Ranked variants of a minibinder against nucleoside 2-deoxyribosyltransferase

Target, nucleoside 2-deoxyribosyltransferase: MRDHYQVDWAFAIKNSLDNVVQENFPQDIHRWPVLKAFDFDSYLLNDYFVVIKLKDKISGIPAGGSGRPKDIDLDNNAPNETPNIKNIDKWLDYLNAKLSTRPQDVLLIVPYKEGGKKVEEDWAIFTEEEKQLWHRQIEINIARHFYYLKGFDMKSEFFLPPGYQFLADDCKRLFDDHPDYNKNVFIMTRFVPGNKLLEDLDSEVRRVLRANDLNPIRADDKMYLRDRNLWNNVCVYMNCCKYGIAILEDRIANEFNPNVALEYGYMRALNKPVLLLADTGFRNLRADIIGTLREQFDITDINGTIDKPILKWLKELNIKK

Starting binder: MVEELKKKYGIKDKADKILLSRLAEMAKNPELKQIAKNFVEFLKEAGLIRENVIKAFQEFVNS

Computed backbone of the complex, before any changes:
Amino acid sequence: MRDHYQVDWAFAIKNSLDNVVQENFPQDIHRWPVLKAFDFDSYLLNDYFVVIKLKDKISGIPAGGSGRPKDIDLDNNAPNETPNIKNIDKWLDYLNAKLSTRPQDVLLIVPYKEGGKKVEEDWAIFTEEEKQLWHRQIEINIARHFYYLKGFDMKSEFFLPPGYQFLADDCKRLFDDHPDYNKNVFIMTRFVPGNKLLEDLDSEVRRVLRANDLNPIRADDKMYLRDRNLWNNVCVYMNCCKYGIAILEDRIANEFNPNVALEYGYMRALNKPVLLLADTGFRNLRADIIGTLREQFDITDINGTIDKPILKWLKELNIKK
Amino acid sequence: MVEELKKKYGIKDKADKILLSRLAEMAKNPELKQIAKNFVEFLKEAGLIRENVIKAFQEFVNS
């Protein structure tokens, strides 16, 4: 693969990008797609700029273009002036539309230094004005991510957090079984094989969700990780489900279940809707709760008590049934 | 270091020890550190984490 300066470029640009986000936007880092395994496309914008599109890995090795950037056919809607600090948002808006960029992709306009300069020296070869252009583009990509993650009218909101991009292939395998992210509901409950109450609880929760055109799943339904890592398997489920239901009870094992709490916190930290259900007999709260954050059910009367809080939650989410 | 923090903050409950260990493991990855901080805030809001575990995690993150 001769003339692969662009592969080295993409890696160096990504490393520089990650460093700039870490140093300048630490409060936004969880919204930033850290593409540990990625593909890229590159396009020659003009004599002075190249467009780099960093994408999550779909099919294995980062393949990018071999050799030279692809040509891009600009039309009359393109900005009239070359990219600069004043117009970079207009350029990125135009190019994101032109190239059909997904919200989780990163699109950058990079000064083109033909003649084999190494891209791993990004900060050393850039002027202060070029560095300001870098920072403005990162702000725009972060803002684009933030709009997407807020869930405004998206058909699919699936994104892996930066630290979990290594699960992308495992998530694809889950989507082979459960293809509609927007219907997937992760049920977070104690796992005790053969316990009739927990089986009845699971059955009734699944029945209510299915009656409302949702797809209930649990992490013990299938192992998607080849190395059979249990926590990473749970992470696949938590990332591939739009919704969660966390069920708190302490009567069966007479103890608090920290795994349900951890899973609840994880999905909430990803800005996903999670219903918190607590058995009326639940006693092992770790702090006083203010307000009505959780809904209640009675594990001794599952059929009489669990449907209503689930249906109330679905109504609050504007899920029609 | 997590074991020292469990002793320092008097964390004796089995579930509390597990929570701290998993939060600390997540926070070791700089790409997940802010998410781990957001975890704690949501667990606190839900009444699912004790104050001594919160303090231990804050010290872990700041060390």
């Amino acid at each position: 693969m001769r003339d692969h300066y662009q592969v080295d470029w993409a890696f160096a640009i990504k490393n520089s990008l990650d460093n700039v986000v870490q140093e300048n936007f630490p409060q936004d880092i969880h919204r930033w797609p850290v593409l540990k395994a990625f593909d890229f496309d590159s396009y020659l914008l003009n004599d002075y700029f190249v467009v780099i599109k960093l994408k999550d890995k779909i099919s294995g090795i980062p393949a990018g273009g071999s050799g030279r950037p692809k040509d891009i056919d600009l039309d009359n809607n393109a900005p009239n002036e070359t990219p600069n600090i004043k117009n970079i948002d207009k350029w990125l808006d135009y190019l994101n539309a032109k190239l059909s960029t997904r919200p989780q992709d990163v699109l950058l306009i990079v000064p083109y230094k033909e003649g084999g300069k190494k891209v791993e020296e990004d900060w050393a070869i850039f002027t202060e004005e070029e560095k300001q252009l870098w920072h403005r583009q990162i702000e725009i990509n972060i803002a684009r991510h933030f709009y997407y993650l807020k869930g405004f009218d998206m058909k699919s909101e699936f994104f892996l957090p930066p630290g979990y991009q290594f699960l992308a292939d495992d998530c694809k395998r889950l989507f082979d079984d459960h293809p509609d992210y927007n219907k997937n509901v992760f049920i977070m409950t104690r796992f005790v094989p053969g316990n009739k109450l927990l089986e009845d609880l699971d059955s009734e929760v699944r029945r209510v969700l299915r009656a409302n055109d949702l797809n209930p799943i649990r992490a013990d339904d299938k192992m998607y990780l080849r190395d059979r890592n249990l926590w990473n398997n749970v992470c696949v489920y938590m990332n591939c489900c739009k919704y969660g239901i966390a069920i708190l009870e302490d009567r069966i094992a007479n103890e608090f279940n920290p795994n349900v709490a951890l899973e609840y916190g994880y999905m909430r930290a990803l800005n996903k809707p999670v219903l918190l259900l607590a058995d009326t007999g639940f006693r092992n709260l770790r702090a006083d709760i203010i307000g009505t954050l959780r809904e209640q059910f009675d594990i001794t009367d599952i059929n009489g008590t669990i449907d209503k809080p689930i249906l109330k939650w679905l109504k609050e989410l504007n899920i029609k049934k | 270091m997590v074991e020292e923090l469990k002793k320092k903050y008097g964390i004796k409950d089995k579930a509390d020890k597990i929570l701290l260990s998993r939060l600390a493991e997540m926070a070791k990855n700089p790409e997940l550190k802010q998410i781990a901080k957001n975890f704690v805030e949501f667990l606190k809001e839900a009444g699912l984490i004790r104050e001594n575990v919160i303090k231990a995690f804050q010290e872990f993150v700041n060390s």

All structures and binding outcomes described here were computed, and none was measured.

Round 1 made the mutation F42E in the binder's third helix, and the design ranked higher. Phe42 had rested against target Arg268 and Ala269. Glutamate stayed against Arg268 and formed a salt bridge with it, replacing the one from binder Glu45. Position 42 may be the better place from which to pair with that positive charge. This design became the running best.

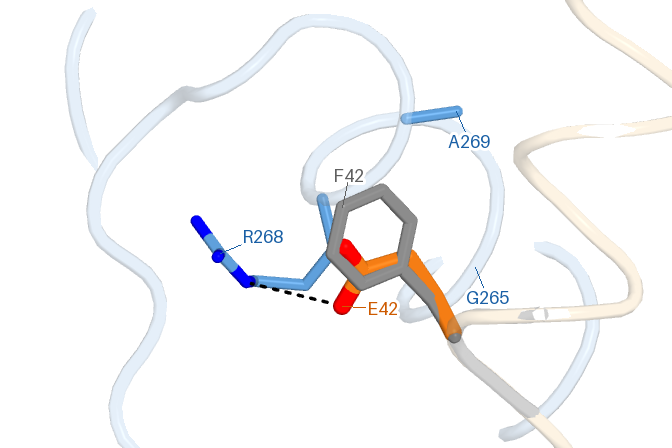
F42E beside target Gly265, Arg268 and Ala269, with the old side chain in gray, the new one in orange and target residues in blue. Only one of the repeated predictions is pictured each time, with dashes for its possible hydrogen bonds; the text follows the consensus of the predictions, so the two can differ.

Round 2 combined L19M, R22A and E45D, and predicted affinity was higher. In the binder's second helix, Met19 reached target Pro258 as well as Leu262, whereas leucine in the running best met only Leu262. Ala22 kept the arginine's contact with target Leu262 but lost Trp231. Asp45, like the glutamate before it, only grazed target Ile289 and Leu293. No one mutation could take the credit, and all three were carried forward.

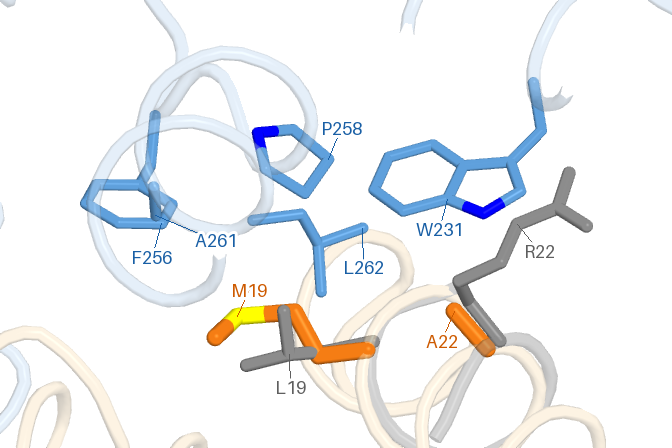
L19M and R22A near target Trp231, Pro258 and Leu262.

With D16F, M19Q and K44L, round 3 ranked far lower. In the running best, binder Asp16 formed a salt bridge with target Arg286, Met19 covered target Pro258 and Leu262, and Lys44 brushed target Ile289. The variant could not be placed reliably, so its contacts were unknown. Removing a charge pair and putting a polar amide on a nonpolar patch were both plausible costs. None of the mutations was kept.

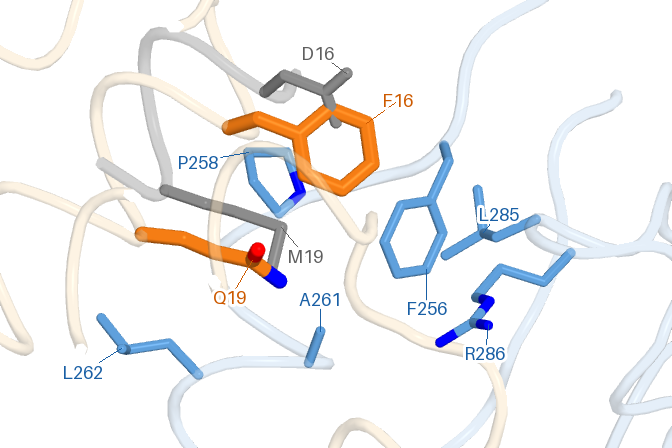
M19Q and D16F with target Pro258, Leu262 and Arg286.

Round 4 tested the reversion A22R, which left the ranking about the same. Arginine regained target Trp231 while keeping the Leu262 contact that alanine had made. The extra reach apparently counted for little, and the running best retained Ala22.

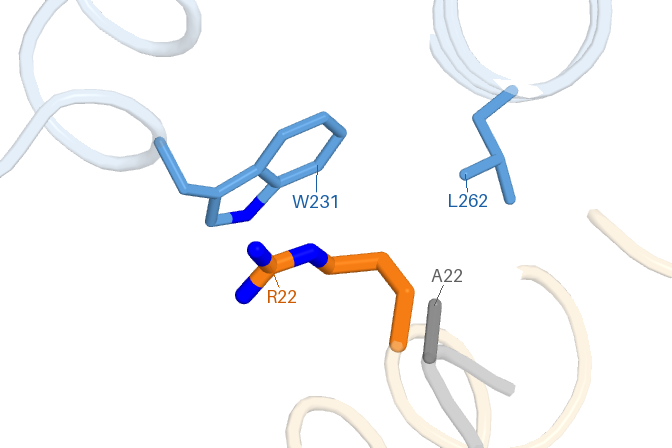
A22R next to target Trp231 and Leu262.

M26R, in round 5, lowered predicted affinity. Met26, on the binder's second helix, had lain against target Tyr266, whereas arginine met Trp231 instead. Binder Met19 also lost target Leu262, and binder Ile35 lost Tyr266, although binder Ala15 and Leu23 picked up target Phe256 and Leu262, respectively. Less nonpolar cover over the tyrosine ring may explain the drop. Met26 stayed.

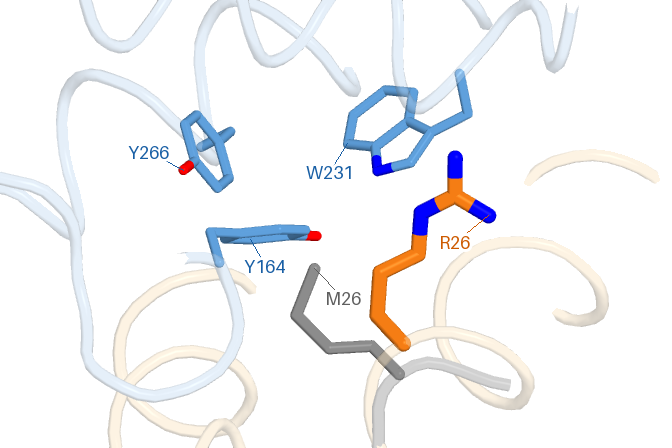
M26R among target Tyr164, Trp231 and Tyr266.

Round 6 put E42D, D45A and A46T into the third helix, and the design ranked far below the running best. It had no dependable bound structure. Beforehand, binder Glu42 had paired with target Arg268, Asp45 had made only glancing contact, and Ala46 had sat against target Tyr264 with a backbone hydrogen bond to target Arg294. A shorter acid might reach the arginine poorly, and a branched threonine might crowd the tyrosine, but these effects were not separated. The set was dropped.

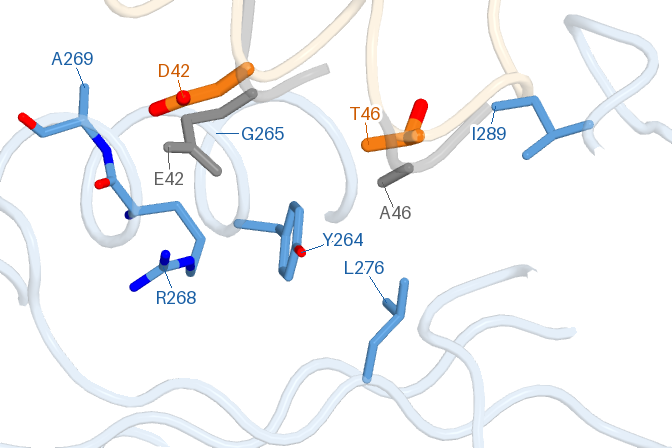
A46T and E42D laid onto the earlier design's pose, near target Tyr264, Arg268 and Ala269.

Round 7 introduced R50W, and predicted affinity was lower. Arg50, in the loop after the binder's third helix, had leaned on target Arg286 despite their like charges. Tryptophan removed that repulsion and touched both Arg286 and Ala287 of the target, so the contacts did not explain the loss. Arg50 was retained.

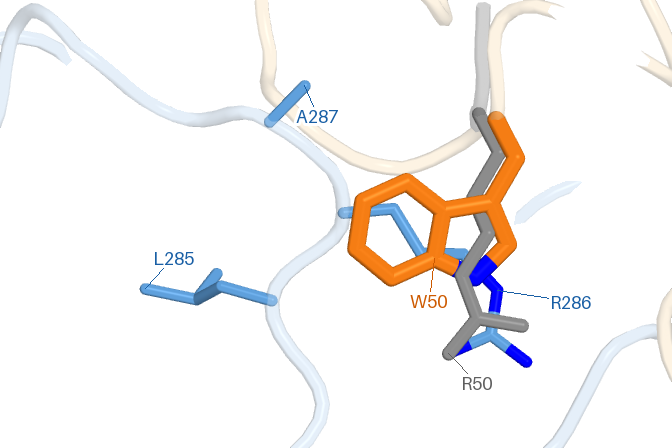
R50W alongside target Leu285, Arg286 and Ala287.

In round 8, M19S ranked far lower. The small, polar serine scarcely reached target Pro258 and Leu262, which methionine had covered. Elsewhere, binder Ile35 lost target Tyr266, binder Glu31 came near the like charge of target Glu23, and binder Asp45 gained backbone hydrogen bonds to target Gly291 and Thr292. The result suggested that position 19 needs nonpolar bulk, consistent with the glutamine-containing variant of round 3. Methionine remained.

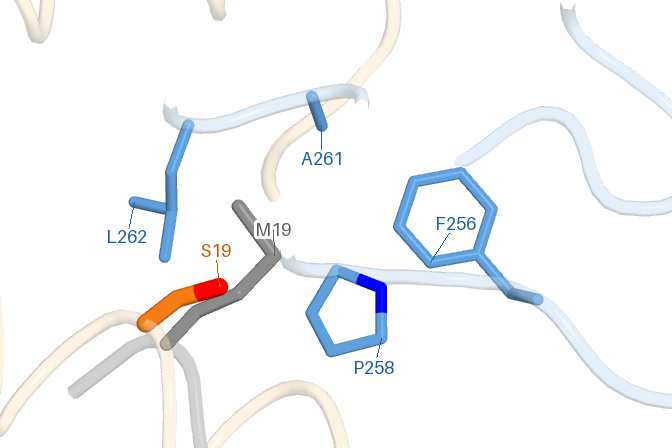
M19S facing target Phe256, Pro258, Ala261 and Leu262.

Round 9 tried L48V, and the design ranked lower. From its loop, binder Leu48 had reached into a pocket formed by target Leu248, Phe256, Ala261 and Tyr264. Valine kept only Ala261. Although also hydrophobic, it was probably too short to fill the space, and it was not adopted.

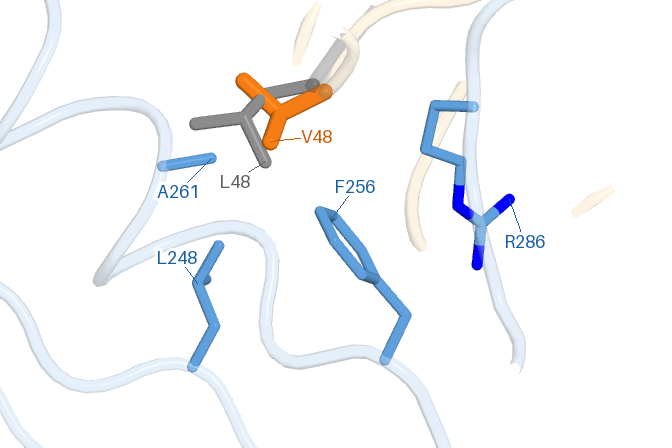
L48V with target Leu248, Phe256 and Ala261, the old binder laid onto the new pose.

Round 10 paired A22R with E31L and raised predicted affinity. Arg22 again added target Trp231 to its Leu262 contact. Leu31, in the loop between the binder's second and third helices, lay on target Pro162 and Gly163, as glutamate had. Because A22R alone had made little difference on the same background, the gain most likely came from E31L, alone or together with the arginine. Leucine may suit this uncharged stretch better than a carboxylate, which is costly to shield from water. Both mutations entered the running best.

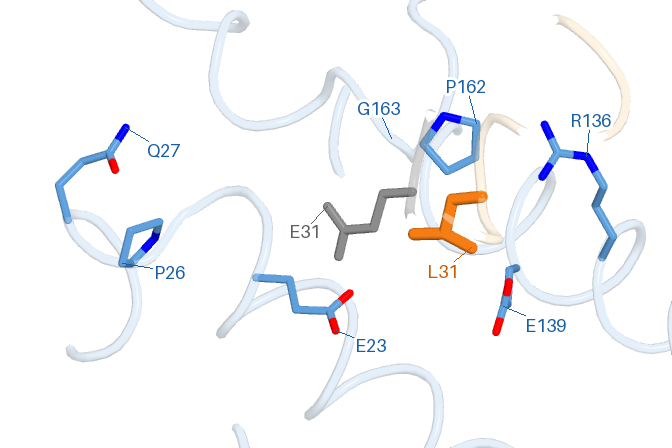
E31L near target Glu23, Glu139, Pro162 and Gly163.

L48Y followed in round 11, and predicted affinity was far lower. Tyrosine kept the leucine's pocket contacts and also touched target Leu276 and Leu285. Nearby, binder Lys44 met target Ile290, and binder Asp45 formed backbone hydrogen bonds to target Ile290 and Gly291. The added contacts did not account for the fall, though the ring may have been too large or its hydroxyl costly to bury. Leu48 stayed.

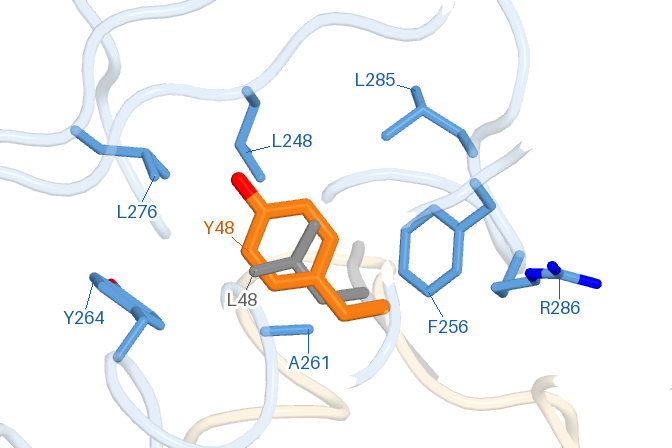
L48Y among target Leu248, Phe256, Tyr264, Leu276 and Leu285.

Round 12 made F39M in the third helix, and the variant ranked higher. Methionine touched target Leu262, Gly265 and Tyr266, just as phenylalanine had, while binder Leu23 gained contact with Leu262. A flexible side chain may settle against this target helix more easily than a rigid ring. The mutation was carried forward.

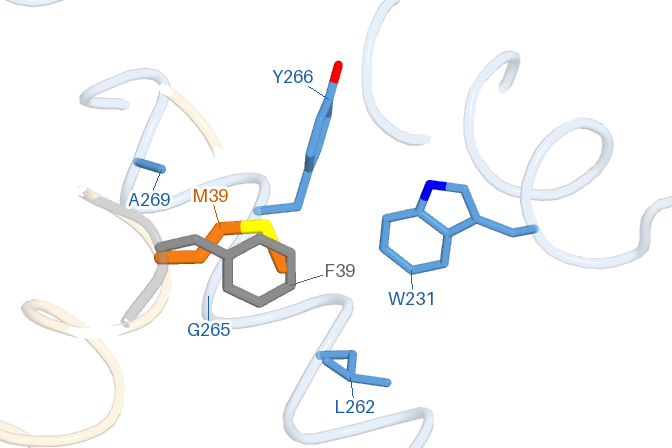
F39M against target Leu262, Gly265 and Tyr266, the old binder laid onto the new pose.

After K33R in round 13, predicted affinity was essentially unchanged. Neither lysine nor arginine at this third-helix position made lasting contact with the target, and the swap preserved the charge. The running best kept Lys33.

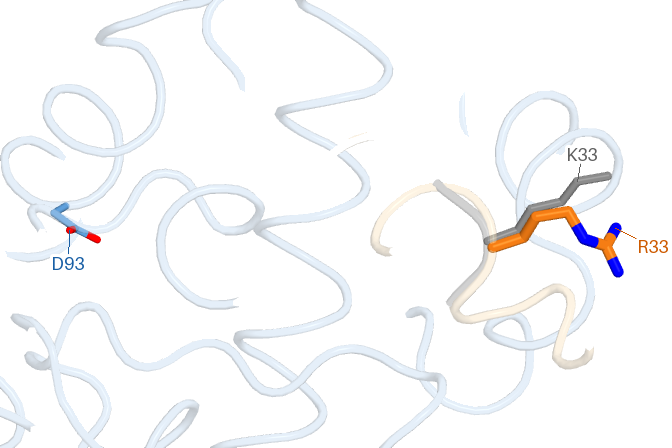
K33R shown with target Asp93.

Round 14 brought together A15S, L43A and R50Y, and ranked about level with the running best. Binder Ser15 kept the alanine's contact with target Pro258 and added Phe256, hydrogen bonding to its backbone. Ala43 lost the leucine's hold on target Ala261 and Gly265, while Tyr50 stayed against target Arg286 without the like charge. Binder Met19 gained target Phe256, and binder Leu48 lost target Leu276. Gains and losses may have cancelled, or each may have been small. None of the three was kept.

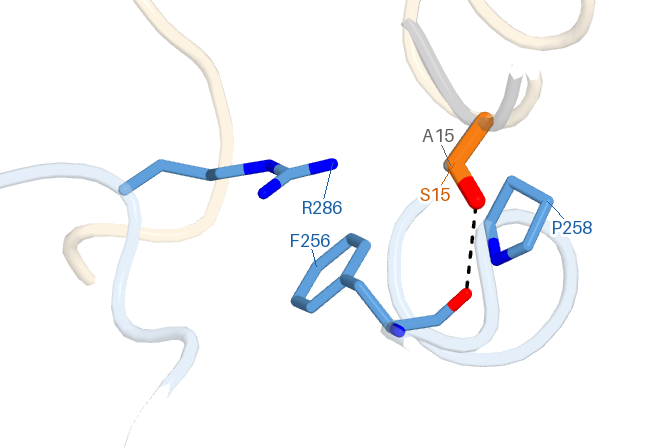
A15S beside target Phe256, Pro258 and Arg286, the old binder laid onto the new pose.

The best design overall came from round 12. It carried L19M, E31L, F39M, F42E and E45D, with position 22 back at arginine. It ranked far higher than the start, and its interface was predicted with confidence.

Its sequence: MVEELKKKYGIKDKADKIMLSRLAEMAKNPLLKQIAKNMVEELKDAGLIRENVIKAFQEFVNS

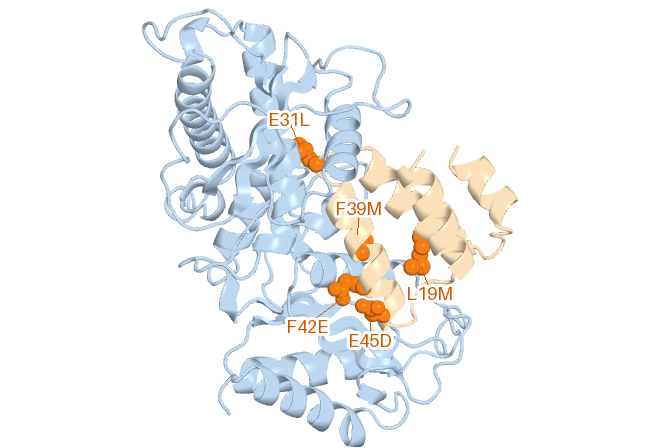
The whole final complex, with the target in pale blue, the binder in pale orange and side chains that differ from the start as orange spheres.

The predictions favored a largely nonpolar binder face over target Pro258, Leu262 and Tyr266, flanked by acidic residues. On the binder, that meant a long hydrophobic side chain at 19, methionine at 26 and 39, and leucine at 48 for the pocket lined by target Leu248, Phe256, Ala261 and Tyr264. They also favored Glu42 opposite target Arg268 and, probably, Leu31 against target Pro162 and Gly163. Binder Asp13 and Asp16 paired with target Arg286, and binder Ala46 fitted against target Tyr264, though none of these was varied alone. Positions 22 and 33 tolerated the swaps tried.

The predictions disfavored serine at binder position 19, arginine at 26, tryptophan at 50, and either the shorter valine or the larger tyrosine at 48, as well as the combinations that removed Asp16 or altered Glu42 and Ala46. Throughout, a side chain's fit and polarity appeared to matter more than how much of the target it touched.